Mutational analysis of a minibinder designed against a putative pterin-4-alpha-carbinolamine dehydratase

The target was the putative pterin-4-alpha-carbinolamine dehydratase of Prochlorococcus marinus.

Target sequence: MEPYLLRDEELKELVVKIPGWEIKSEQIQREFSFANFIEAFSFMTKVALICEKYNHHPNWENIYSKVIISLNTHDLGGITNLDQTLASEINKIFDQ

Starting sequence of the 64-residue minibinder: GPPPSDNDWNLTFKIEVDPDDPEDIERGKEEGEEGKSMFLSLLKAISPDADEINVSVELIKKKN

Folding the sequences together gives this model.
Amino acid sequence: MEPYLLRDEELKELVVKIPGWEIKSEQIQREFSFANFIEAFSFMTKVALICEKYNHHPNWENIYSKVIISLNTHDLGGITNLDQTLASEINKIFDQ
Amino acid sequence: GPPPSDNDWNLTFKIEVDPDDPEDIERGKEEGEEGKSMFLSLLKAISPDADEINVSVELIKKKN
Repeated sequence: MEPYLLRDEELKELVVKIPGWEIKSEQIQREFSFANFIEAFSFMTKVALICEKYNHHPNWENIYSKVIISLNTHDLGGITNLDQTLASEINKIFDQ
Repeated sequence: GPPPSDNDWNLTFKIEVDPDDPEDIERGKEEGEEGKSMFLSLLKAISPDADEINVSVELIKKKN
């Protein structure tokens, strides 16, 4: 997938296409909550595999039963179609 | 350090501890290092071409 910066219309559509993600400056971010650390760690393991599949890696934090994931494309300096795609895949993992 | 890269891994494990309880601080350090060690091993195995793999542990205060 060749990344490109999302235009304003495409950014406006993100609230529908990737529910739960917020636009903050030059990135998108979502907090995921779990029952305990084991569930959070399991989620992070699955996300790591998907990130490697797309060769695109988030900035992320784990706080016991919570995971906060931030995505942007540093090479292009903003939010891209690759960020949107990865966020959608991460949502699919969470919704399982 | 080098500029951020889309091929870097940046993960922080934040562990809540009671700053007034030395045993709880030690628990937090041990749990954090265990999580870091496991995830770092995973990332090294699945991402051999990563520019940098940054996994860190941060102790933060529990709410009493």

All structures and outcomes described here were computed, and none rests on a measured affinity.

The first design carried K14P, in the binder's first strand. K14 had lain against target E61 and I63, forming a salt bridge with E61 and a main-chain hydrogen bond with N62. Computed binding went down sharply, and the mutation was discarded. No reliable complex was obtained, probably because proline both removed the charge and lacked the amide hydrogen used in strand pairing.

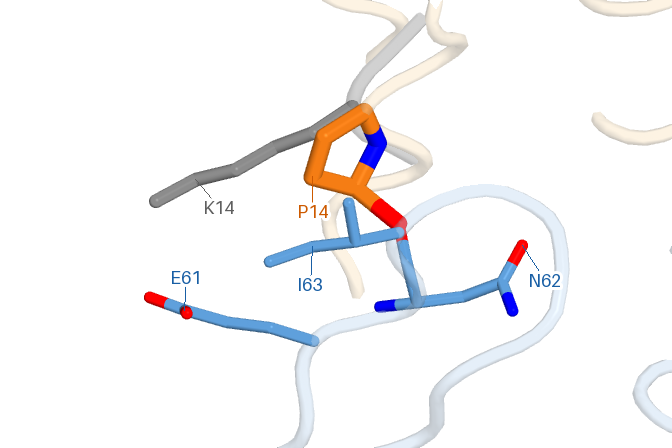
K14P beside target E61, N62 and I63, with the old side chain in gray, the new one in orange and target residues in blue. Here and below, any dashes link polar atoms that lie close in one sampled model; the description keeps to bonds found in a majority of the models.

P4I altered a proline in the binder's N-terminal loop that rested on target H74. The mutation was predicted to be tolerated, with no gain, so the starting sequence was retained. I4 only grazed H74, and binder D6 lost a hydrogen bond to that histidine, suggesting that neither contact contributed much.

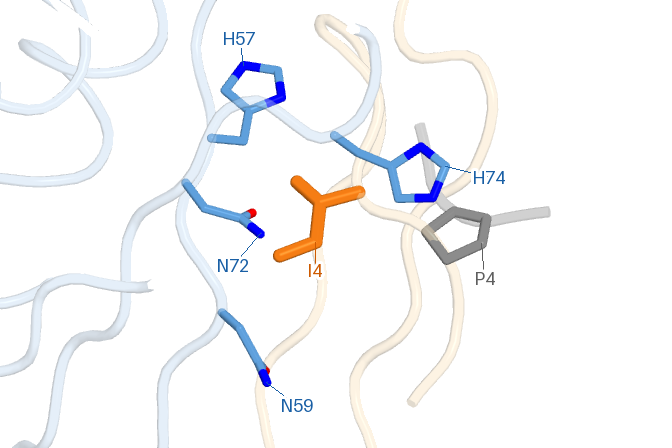
P4I with target H57, N59, N72 and H74.

In the binder's first helix, L42F enlarged a side chain that touched target T45. Computed binding went up, and this became the best design so far. F42 reached both T45 and L49 on the target helix, while binder F39 gained a contact with T45. The aromatic ring probably covered nonpolar surface that leucine had left exposed.

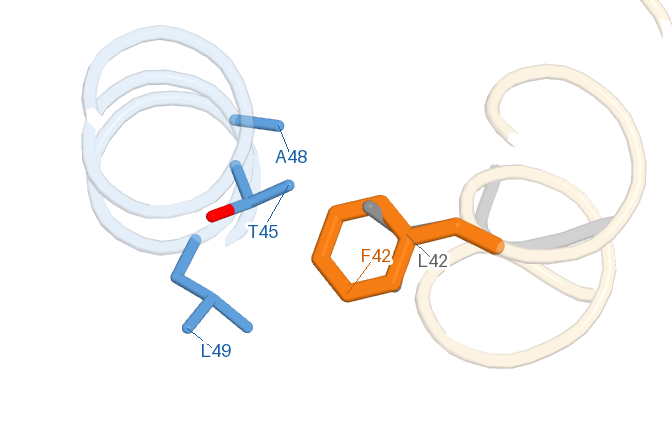
L42F with target T45, A48 and L49.

The next design added D6E. Binder D6, in the N-terminal loop, had contacted target H56, T73 and H74 and hydrogen-bonded to the main chain of H57, H74 and D75, close to the like charge of D75. Computed binding was essentially unchanged, and aspartate was kept. E6 hydrogen-bonded to H56 and preserved the bonds to H74 and D75, but its charge remained near D75, so any repulsion presumably persisted.

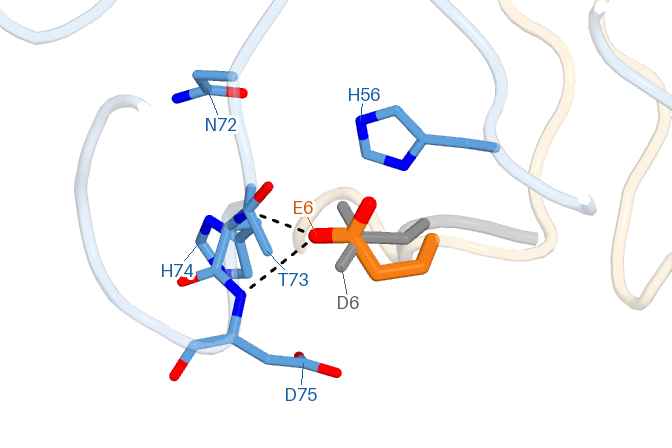
D6E among target H56, N72, T73, H74 and D75.

I46F replaced an isoleucine at the end of the binder's first helix that sat against target A48 and L49. It was predicted to impair binding severely and was dropped. The binder could not be placed with confidence, leaving no contacts to interpret. One possibility was that a rigid ring was too bulky for this point of approach between the helices.

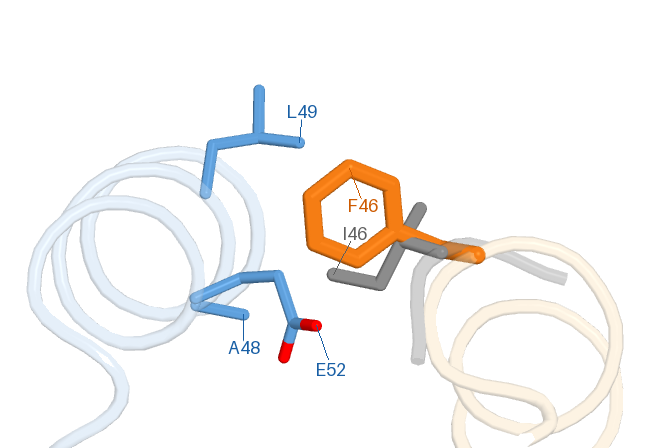
I46F near target A48, L49 and E52.

F39Y added a hydroxyl to a ring on the binder's helix that contacted target F41, M44, T45 and W60. The change was predicted to be tolerated but was not adopted. Y39 kept F41 and M44, exchanged T45 and W60 for target F37 and N62, and hydrogen-bonded to N62. Among other shifts, binder F13 lost its contacts with M44 and N62, so gains and losses may have cancelled.

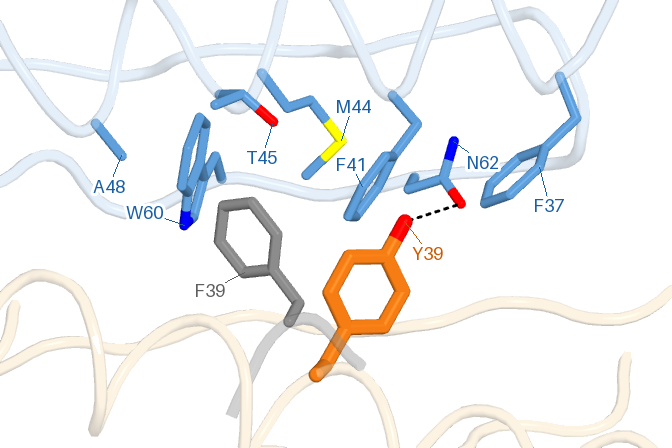
F39Y with target F37, F41, M44, T45, A48, W60 and N62.

I15Q changed a residue of the binder's first strand that had no consistent contact with the target. It was predicted to improve binding, making I15Q/L42F the best design so far. Q15 lay against target Y64, and neighbouring binder E16 gained both packing and a main-chain hydrogen bond to that tyrosine. Binder N7 also bonded to target H57. The benefit plausibly came from extending the interface along the strand to the Y64 loop.

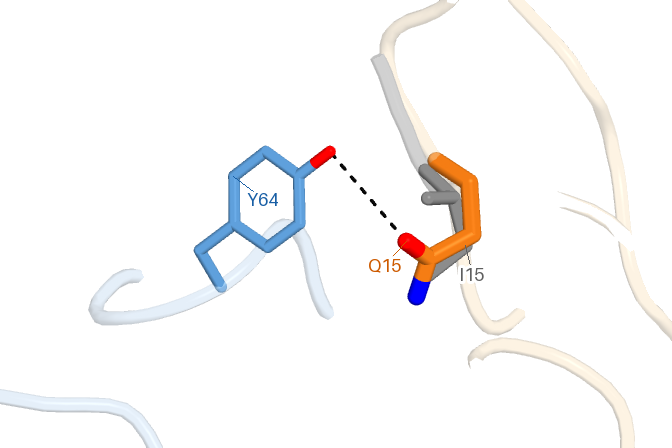
I15Q beside target Y64.

F13D put a carboxylate in place of a ring on the binder's strand that met target F37, M44 and N62. Computed binding fell steeply, and F13 was retained. The model gave no dependable arrangement of the two chains. Aspartate probably left a hydrophobic patch uncovered and would have been costly to bury there.

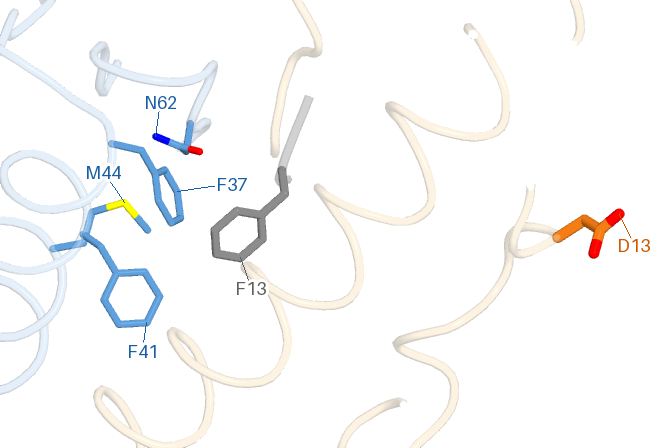
F13D superimposed on the earlier design's pose, with target F37, F41, M44 and N62.

I46P returned to the binder isoleucine that faced target A48 and L49. This mutation was predicted to be highly damaging and was rejected. P46 made only a glancing contact with target E52, binder W9 lost target C51, and binder F39 shifted from target T45 to A48. Proline may also have distorted the helix end. Together with I46F, the result suggested a need for a medium-sized aliphatic side chain.

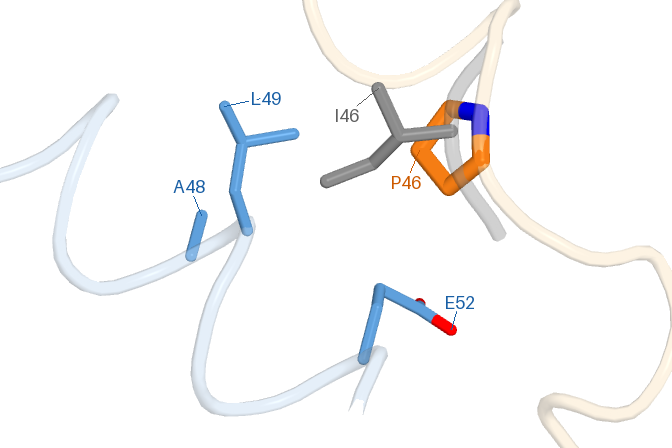
I46P near target A48, L49 and E52.

F13N placed a neutral amide at the binder position that contacted target F37, M44 and N62. Computed binding again went far down, and the design was set aside. As with aspartate, no credible complex emerged. Charge alone therefore seemed insufficient to explain the F13D result, and loss of the large nonpolar ring was the likelier common cause.

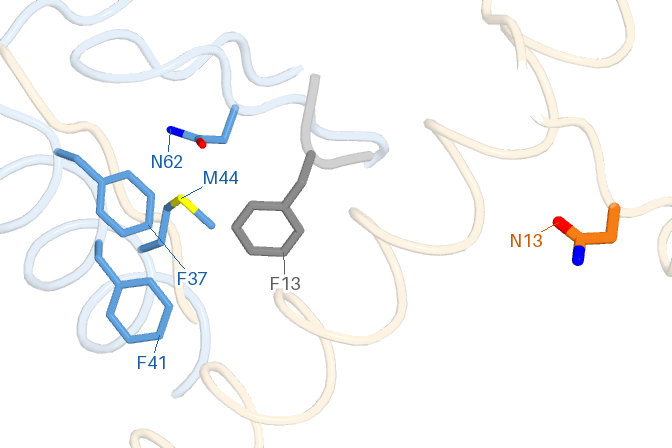
F13N superimposed on the earlier design's pose, with target F37, F41, M44 and N62.

D6P removed the binder aspartate that touched target H56, T73 and H74 and hydrogen-bonded with H57, H74 and D75. It was predicted to be tolerated, and the best design so far stayed as it was. P6 kept only a bond from its main chain to H57, and binder N7 lost its own bond to that residue. This polar network apparently added little on balance, perhaps because desolvation and repulsion from D75 offset it.

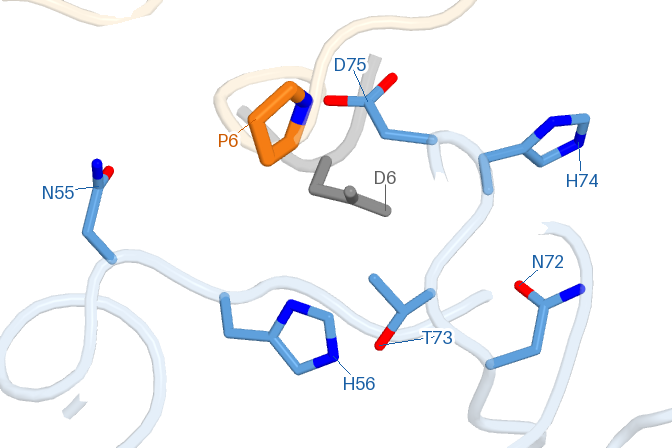
D6P among target N55, H56, N72, T73, H74 and D75.

F39T introduced a small, branched residue where the binder's ring met target F41, M44, T45 and W60. The mutation was predicted to impair binding greatly and was not kept. T39 scarcely reached F41, binder L11 lost a contact with target M44, and binder D6 and N7 lost main-chain bonds to target H57. Threonine was probably too short to fill the hydrophobic centre of the interface.

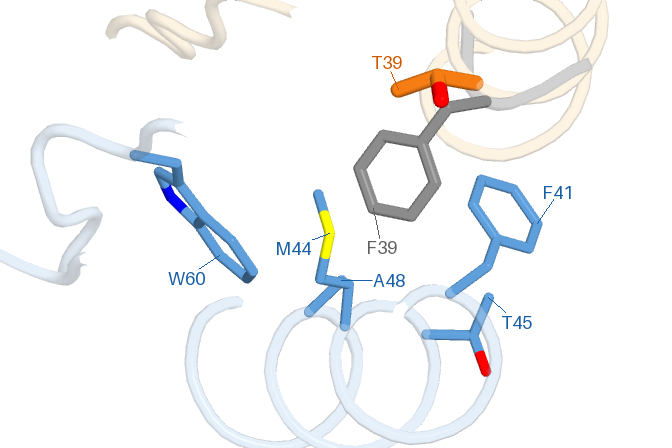
F39T with target F41, M44, T45, A48 and W60.

L43F enlarged a residue of the binder's helix that had only brushed target A48. Computed binding went down markedly, so leucine stayed. F43 reached target W60 and binder F42 gained A48, but binder F39 lost W60 and binder L11 lost target M44. The added ring seemed to compete with existing packing for the same space.

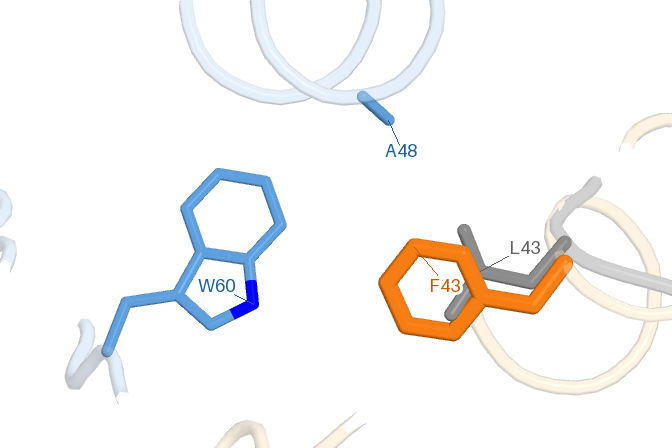
L43F beside target A48 and W60.

F42L restored the binder's original leucine in place of the ring spanning target T45 and L49. Computed binding went down, and F42 was kept. L42 touched only T45, and binder F39 lost its contact with that threonine. This mirror image of L42F supported the inference that the reach of phenylalanine mattered, with or without Q15.

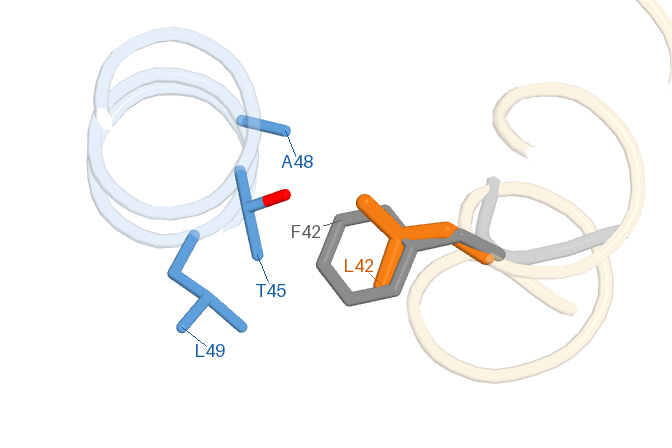
F42L with target T45, A48 and L49.

T12K changed a binder strand residue whose main chain paired with those of target W60 and N62. Computed binding held steady, and the mutation was not carried forward. K12 made the same hydrogen bonds, as expected for a position that engaged the target through its backbone.

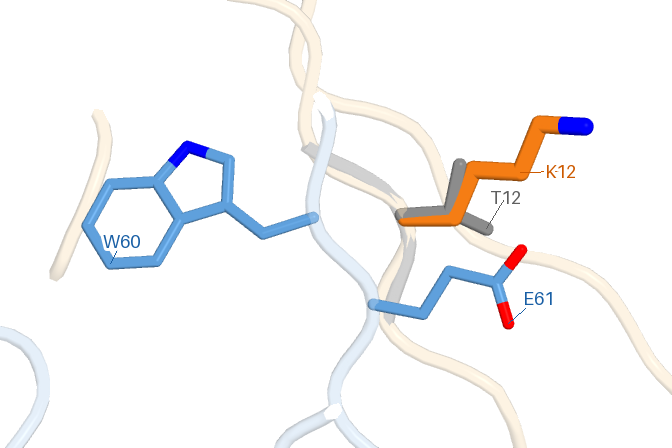
T12K near target W60 and E61.

D8S removed a negative charge near the start of the binder's strand, where the main chain of D8 hydrogen-bonded to target H57. It was predicted to be advantageous, and D8S/I15Q/L42F became the best design so far. S8 made only marginal contact with H57, binder D6 and N7 lost main-chain bonds to it, and binder L11 lost target M44. These contact changes did not explain the improvement.

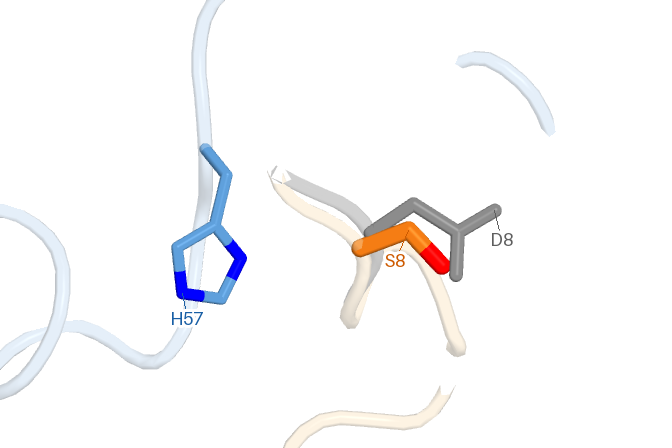
D8S beside target H57.

F39Y was then made in the binder that now included D8S/I15Q, where F39 still contacted target F41, M44, T45 and W60. Here it was predicted to be strongly damaging and was discarded. Y39 kept F41, M44 and W60 but lost T45, and its hydrogen bond went to the main chain of M44 instead of target N62. Binder F42 gained target A48, while binder Q15 lost target Y64. Accommodating the hydroxyl may have shifted the binder at the expense of the Q15 contact, which had not existed when F39Y was first tried.

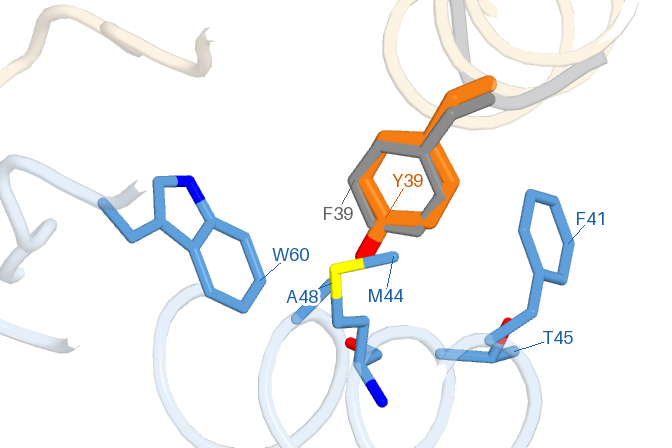
F39Y with target F41, M44, T45, A48 and W60.

T12I placed a hydrophobic side chain at the binder position that paired with target W60 and N62. The predicted effect on binding was neutral, and threonine remained. I12 preserved the main-chain pairing. The similar behaviour of threonine, lysine and isoleucine suggested that this side chain had little role in recognition.

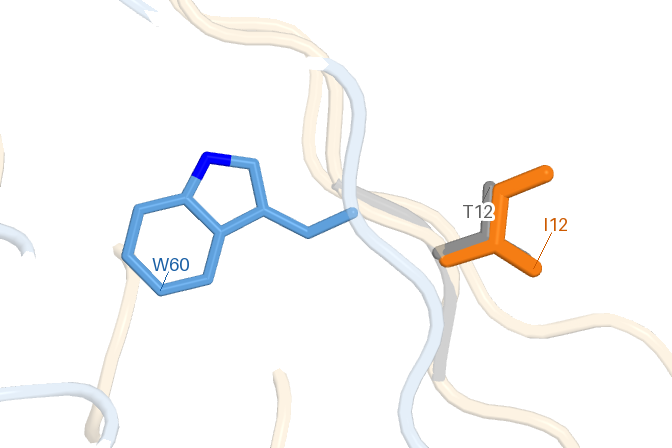
T12I near target W60.

Q15N shortened by one methylene the binder side chain that lay against target Y64. It was predicted to impair binding, and glutamine was retained. N15 hardly reached Y64, and binder E16 lost a contact with target I63. Since the amide was preserved, length appeared to be important, consistent with the shorter isoleucine also failing to engage Y64.

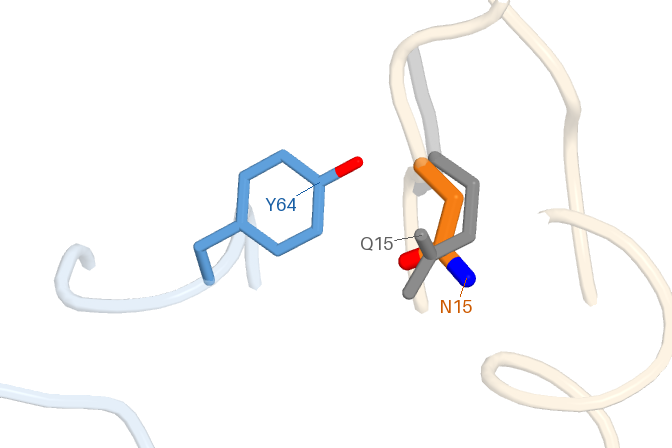
Q15N beside target Y64.

The best design overall was D8S/I15Q/L42F, which was predicted to bind far better than the starting minibinder and had a confidently modelled interface.

Final sequence: GPPPSDNSWNLTFKQEVDPDDPEDIERGKEEGEEGKSMFLSFLKAISPDADEINVSVELIKKKN

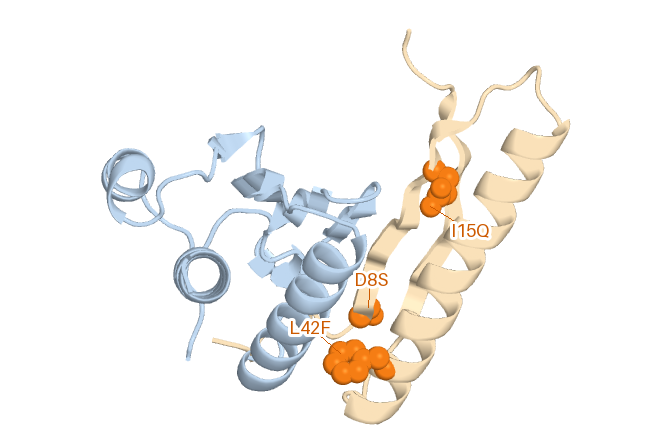
The final complex, with the target in pale blue, the binder in pale orange and the side chains of D8S/I15Q/L42F as orange spheres.

Taken together, the predictions favored a binder that paired a strand with target W60 to N62 and covered the adjacent hydrophobic helix face. Binder N10, T12 and K14 supplied the main-chain pairing, with K14 adding a salt bridge to target E61 and position 12 accepting varied side chains. Binder W9, against target A48, C51, H57 and W60, was never mutated, nor were binder L11, M38 and S47, so their importance could only be inferred from their contacts.

Among the binder side chains compared, the predictions favored phenylalanine at position 13, against target F37 and M44; at 39, against F41, M44, T45 and W60; and at 42, against T45 and L49. They also preferred isoleucine at 46, a glutamine at 15 long enough to reach target Y64, and, for unclear reasons, serine over aspartate at 8. Binder loop positions 4 and 6 were permissive. The predictions argued against small polar residues at 13 or 39, proline at 14 or 46, phenylalanine at 43 or 46, and tyrosine at 39 once D8S/I15Q was present.